Researcher: The target is a bacterial lipoprotein, possibly a single domain of it: MLLAGCAKNNVTILNSGTNEWSQIQLNGGGQQFKIDGLKGGDSKGFSFKSKKEDGGVITGNLDGKEIKSEIGYFTPNIGNNIKIILDDQGGIEIKNLPVK

The starting binder is a nanobody, numbered sequentially along its chain: EVQLVESGGGLVQAGGSLRLSCAASGSISNAIILGWYRQAPGKQRVVVASINSENVPGYSNSVKGRFTISRDNAKNTVYLQMNSLKPEDTAVYYCWLYSPGPKKYWGQGTQVTVSS

Modeller: Every structure and outcome here is a prediction, with no measured affinity behind it.

Researcher: The first step is Y98->R in the binder's CDR3. What happens?

Modeller: It underperforms badly in silico. Y98 rests against the target's G55 and Y73, whereas the arginine variant has no reliable docked structure. A flat ring suits a glycine and another aromatic, and a flexible, charged chain is probably a poor substitute. The starting design remains the baseline.

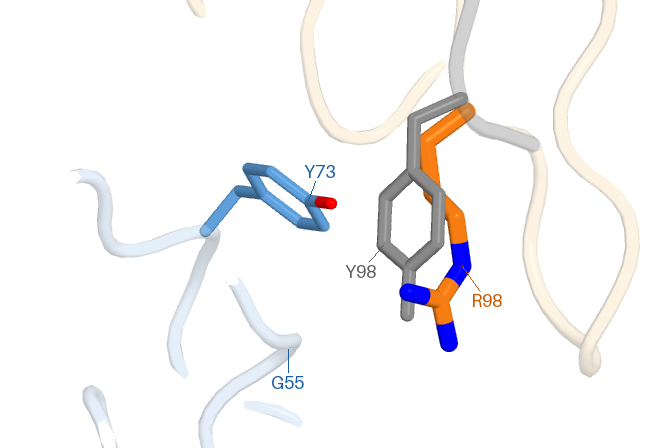
Y98->R beside target G55 and Y73, with the old side chain gray, the new one orange and target residues blue. The close-ups each come from a single predicted structure, whose polar contacts are dashed; the text follows the consensus of the predictions, so the two can differ.

Researcher: What about V56->Y in CDR2?

Modeller: That is predicted to be helpful, and it becomes the baseline. Valine only grazes the target's N96 and L97, while tyrosine lies against both and reaches P98. Binder E54 also packs against target N96. The larger ring seems to cover loop surface that valine leaves unused.

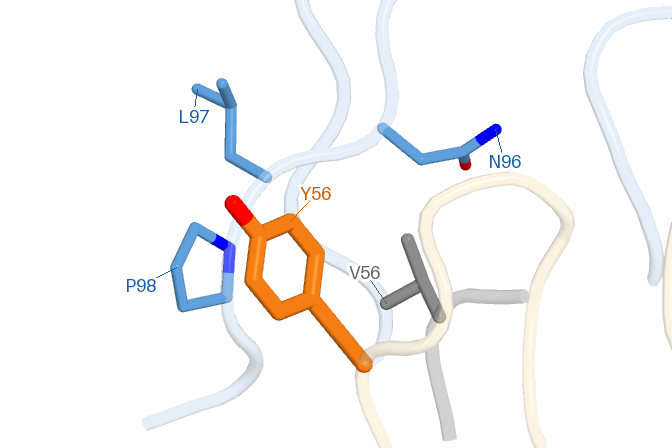
V56->Y with target N96, L97 and P98.

Researcher: And I33->M in CDR1?

Modeller: The score is essentially unchanged, so I33 stays. Isoleucine brushes target Y73, and methionine brushes Y73 and N80. Its extra reach produces no firm packing here.

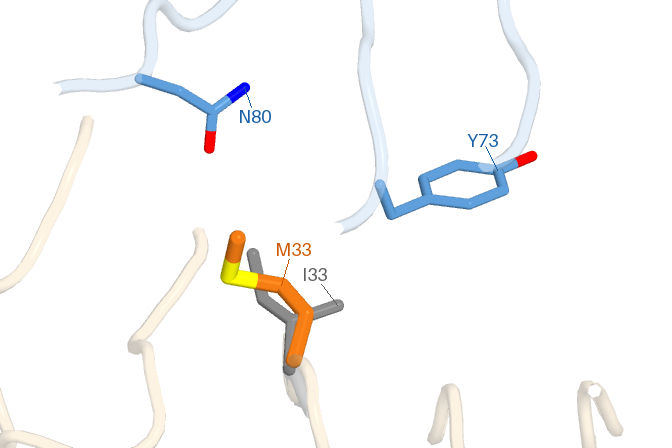
I33->M with target Y73 and N80.

Researcher: How does G58->N in CDR2 fare?

Modeller: It is expected to be a much weaker binder and is dropped. G58 sits just within reach of target I78, and with asparagine the complex cannot be placed confidently. There may be no room for a side chain, or the backbone may need a shape that glycine adopts most easily.

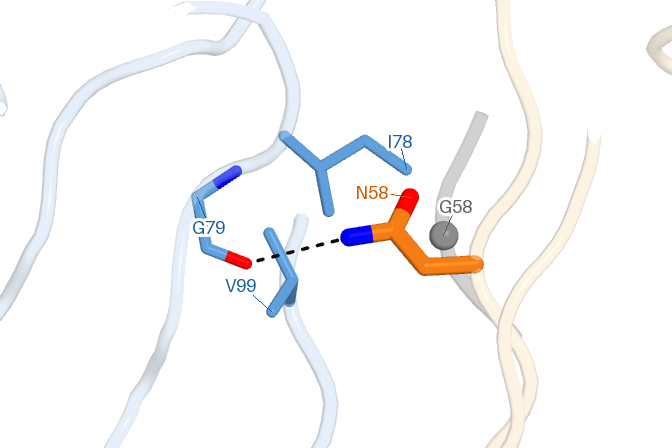
G58->N with target I78, G79 and V99.

Researcher: Suppose S50->Y and Y56->Q in CDR2 come together with P102->R in CDR3.

Modeller: The combination is far inferior by the score, so the baseline holds. Y50 packs on target I78, which serine hardly reaches. Q56 keeps target L97 and P98 but lets go of N96. R102 trades proline's packing on target E70 for a salt bridge to target D54 and a hydrogen bond to the G55 backbone.

In the framework, binder Y37 loses its hydrogen bond and packing with target E53, which forms a salt bridge with binder K104 instead. Binder V47 shifts packing from target T75 to N77. The new charge pairs apparently fail to offset the losses, though no single mutation can be blamed.

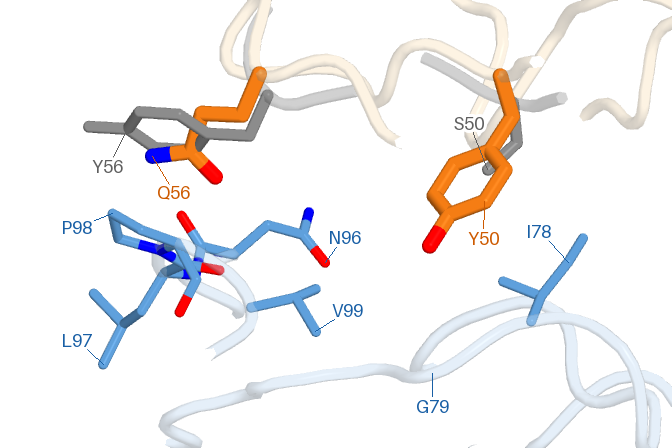
Y56->Q and S50->Y with target I78, G79 and N96 through V99.

Researcher: What does E54->D in the binder's CDR2 do?

Modeller: It outperforms the baseline in silico and replaces it. In that baseline, glutamate only packs against target N96. Aspartate keeps the contact and hydrogen-bonds to both the backbone and side chain of N96, while binder S53 gains a bond to it too. The charge is the same, so the shorter chain probably positions the carboxylate better.

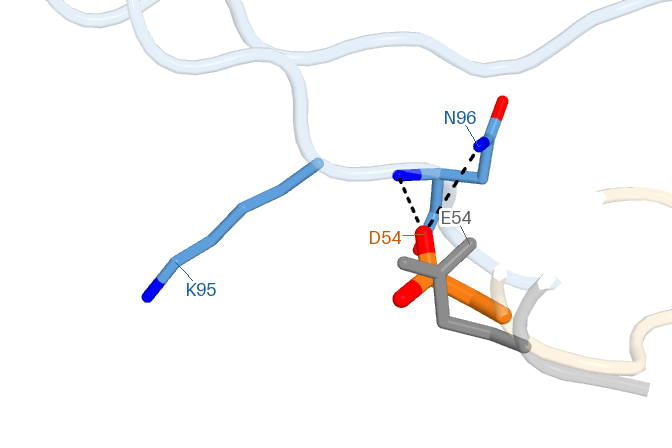
E54->D with target K95 and N96.

Researcher: How about S53->N, D54->T and Y59->E, all in CDR2?

Modeller: Together they are predicted to be very harmful and are discarded. N53 loses serine's hydrogen bond to target N96, and T54 retains only the bond to its backbone. Position 59 stays in faint contact with target N77 and I78. The thinner network around N96 is a plausible cause, although the mutations are not separated.

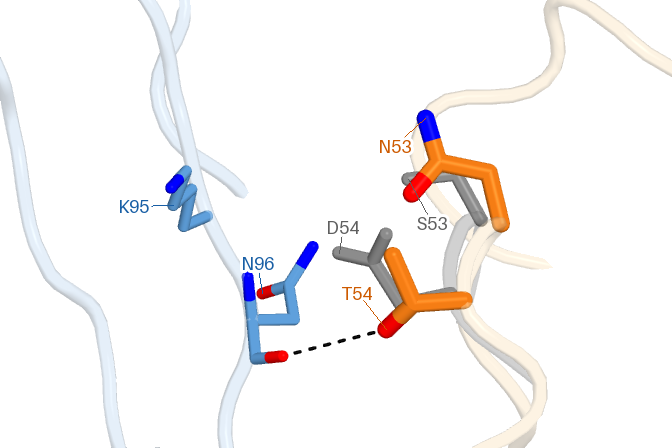
D54->T and S53->N with target K95 and N96.

Researcher: Does G58->D change things?

Modeller: It underperforms severely in silico, so glycine stays. Its light touch on target I78 gives way to a complex with no dependable arrangement. Asparagine and aspartate both fare poorly, which points toward size or backbone shape more than charge.

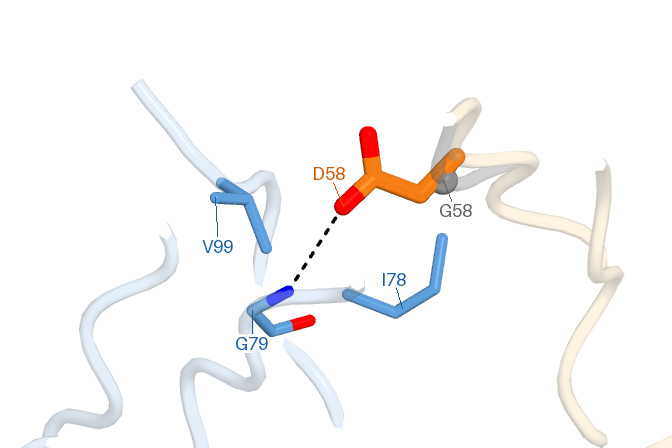
G58->D with target I78, G79 and V99.

Researcher: What follows from G101->H in CDR3?

Modeller: A much weaker binder is expected, and the baseline is unchanged. The G101 backbone hydrogen-bonds to target E70, while histidine makes no lasting target contact. Binder I32 also comes away from E70, although V47 gains packing on target N77. Losing both E70 contacts may be what hurts in this design.

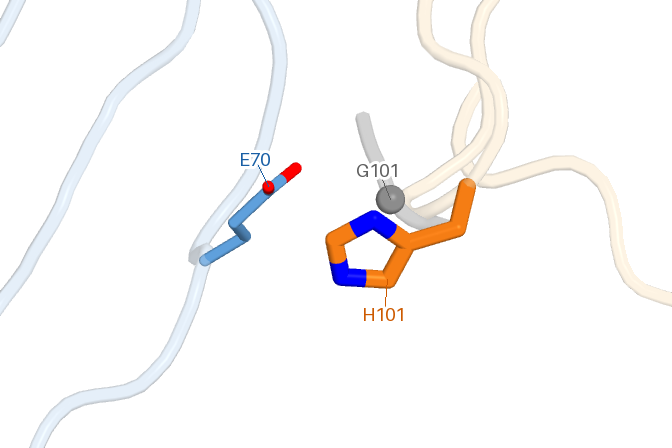
G101->H with target E70.

Researcher: Take I33->V, Y56->P and G101->V, one in each CDR.

Modeller: That set is far inferior by the score and is not kept. No trustworthy complex emerges. In the baseline, I33 skims target Y73, Y56 covers N96 through P98, and G101 bonds to E70. Proline removes the aromatic ring and constrains the backbone, while valine at 101 restricts a flexible spot. Either could matter, but their shares are unknown.

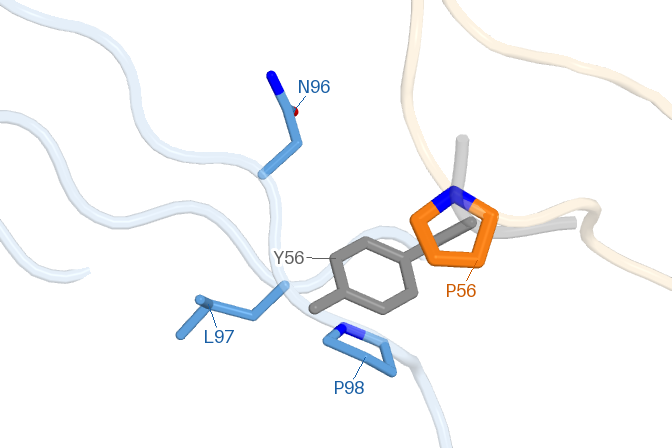
Y56->P with target N96, L97 and P98.

Researcher: And I32->V in CDR1, Y59->A in CDR2 and K104->S in CDR3?

Modeller: They are predicted to be strongly harmful as a group, leaving the baseline in place. The binding arrangement becomes uncertain. All three shorten side chains: I32 packs on target E70 and G72, Y59 grazes N77 and I78, and K104 both packs against and hydrogen-bonds to Y73. The smaller residues may be unable to span those gaps.

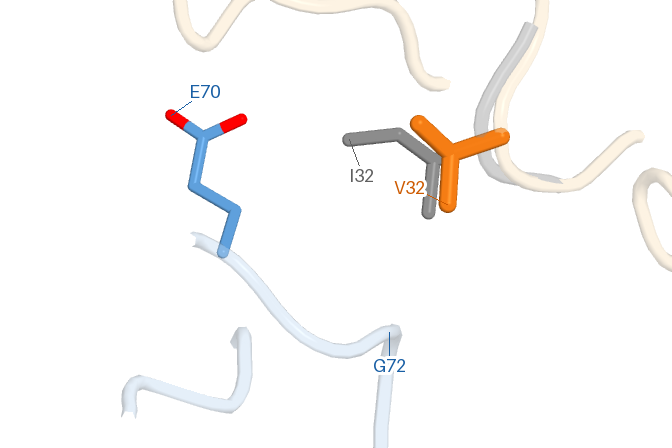
I32->V laid onto the baseline's pose, with target E70 and G72.

Researcher: What is the result of N52->L in CDR2?

Modeller: It falls far below the baseline in silico and is set aside. Leucine still packs on target N96, as asparagine does, but binder S53 loses its hydrogen bond there. Binder G101 and P102 also lose hold of target E70. New contacts, binder V47 packing on target N77 and Y56 bonding to the V99 backbone, do not make up for it. Asparagine's polar amide may help organize the loop.

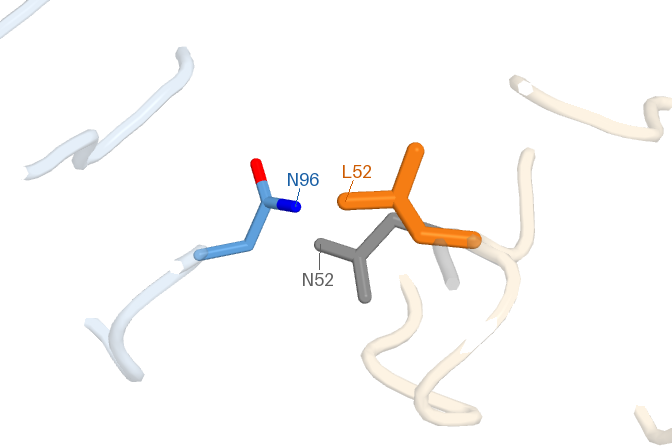
N52->L with target N96.

Researcher: Consider Y56->F in CDR2 with W96->Q and G101->H in CDR3.

Modeller: They are predicted to be harmless, but with no gain the baseline stays. F56 covers target N96, L97 and P98 just as tyrosine does, suggesting that the ring matters more than the hydroxyl. Binder Q96 replaces tryptophan's packing on target Y73 with a hydrogen bond, and binder I33 now packs on Y73.

H101 again lacks the bond to target E70, yet this time I32 keeps its contact there. The cost of G101->H evidently depends on its companions, though it is unclear which one compensates.

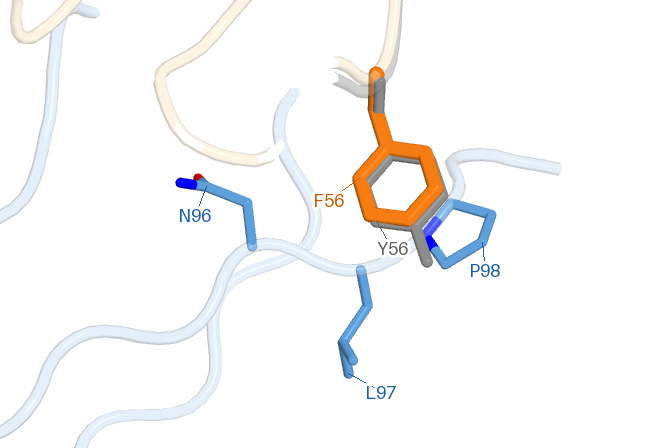
Y56->F with target N96, L97 and P98.

Researcher: What about Y59->W in CDR2?

Modeller: It is inferior by the score, so tyrosine is retained. Both rings make only glancing contact with target N77 and I78, and the contacts do not explain the decline.

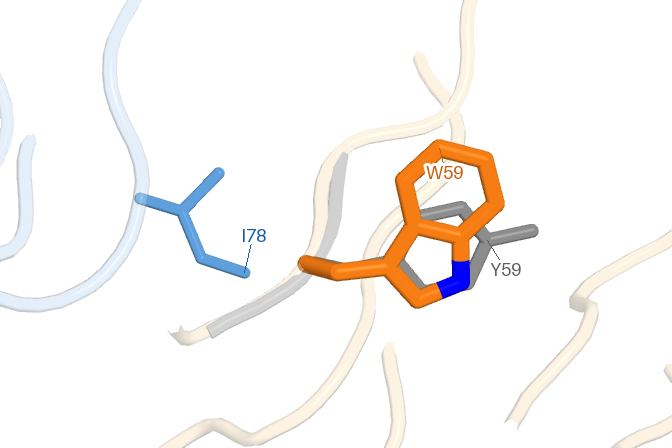
Y59->W with target I78.

Researcher: How does N52->G compare?

Modeller: It is expected to bind much more weakly and is not adopted. Glycine gives up the packing on target N96. As with leucine, binder S53 loses its bond to N96, and G101 and P102 lose target E70. Binder I33 gains packing on target Y73, and Y56 bonds to the V99 backbone. The same losses from such different replacements suggest that asparagine supports the fit of both CDR2 and CDR3.

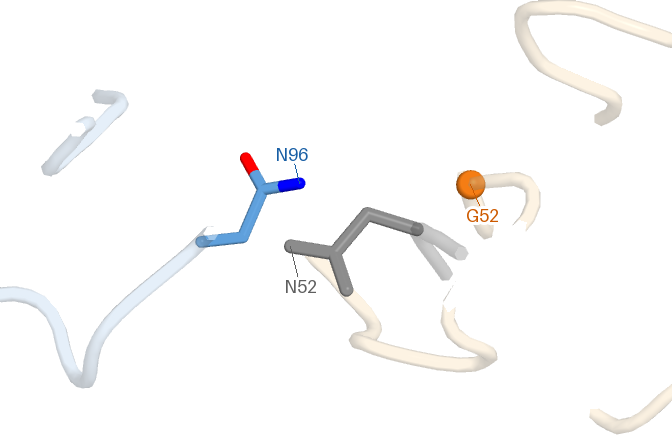
N52->G with target N96.

Researcher: And I33->M in CDR1, S50->R in CDR2 and P102->R in CDR3?

Modeller: This combination is superior by the score and becomes the baseline. M33 packs on target Y73, which isoleucine only brushes. Where serine hardly reaches target I78, R50 lies against it and hydrogen-bonds to the G79 backbone, a good use of a long chain with a polar tip. R102 exchanges proline's packing on target E70 for a hydrogen bond through its own backbone.

The credit belongs to the group. I33->M alone makes no difference earlier, and P102->R also appears in a losing combination, with different contacts.

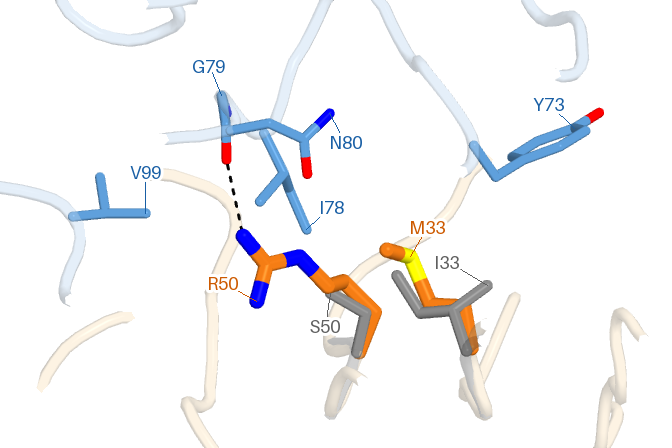
S50->R and I33->M with target Y73, I78, G79, N80 and V99.

Researcher: Which design is best overall?

Modeller: The one carrying I33->M, S50->R, E54->D, V56->Y and P102->R. It far outperforms the start in silico, with a confidently predicted interface.

Its sequence is: EVQLVESGGGLVQAGGSLRLSCAASGSISNAIMLGWYRQAPGKQRVVVARINSDNYPGYSNSVKGRFTISRDNAKNTVYLQMNSLKPEDTAVYYCWLYSPGRKKYWGQGTQVTVSS

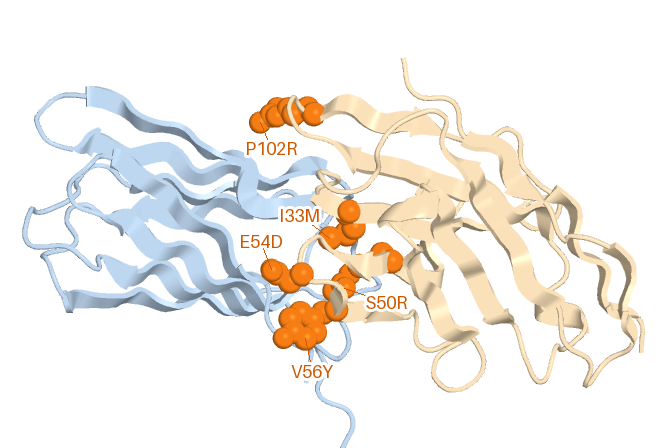
The final complex, with the target pale blue, the binder pale orange and side chains that differ from the start as orange spheres.

Researcher: So what does this target want from a binder?

Modeller: Around target N96 through P98, the predictions favor asparagine at binder 52, short hydrogen-bonding residues at 53 and 54, and an aromatic ring at 56. Near target G55 and Y73, they favor tyrosine at binder 98, accompanied in the best design by M33, W96 and K104, though 33 and 96 allow some variation.

Target E70 is met by binder I32 and the backbone at 101 and 102. The target loop from T75 to G79 takes hydrophobic V47 and long, polar-tipped R50, while framework Y37 holds target E53.

The predictions argue against replacing binder G58 or N52, putting arginine at 98 or tryptophan at 59, and changing G101 on its own. They also caution against pursuing new salt bridges at the expense of existing packing and hydrogen bonds.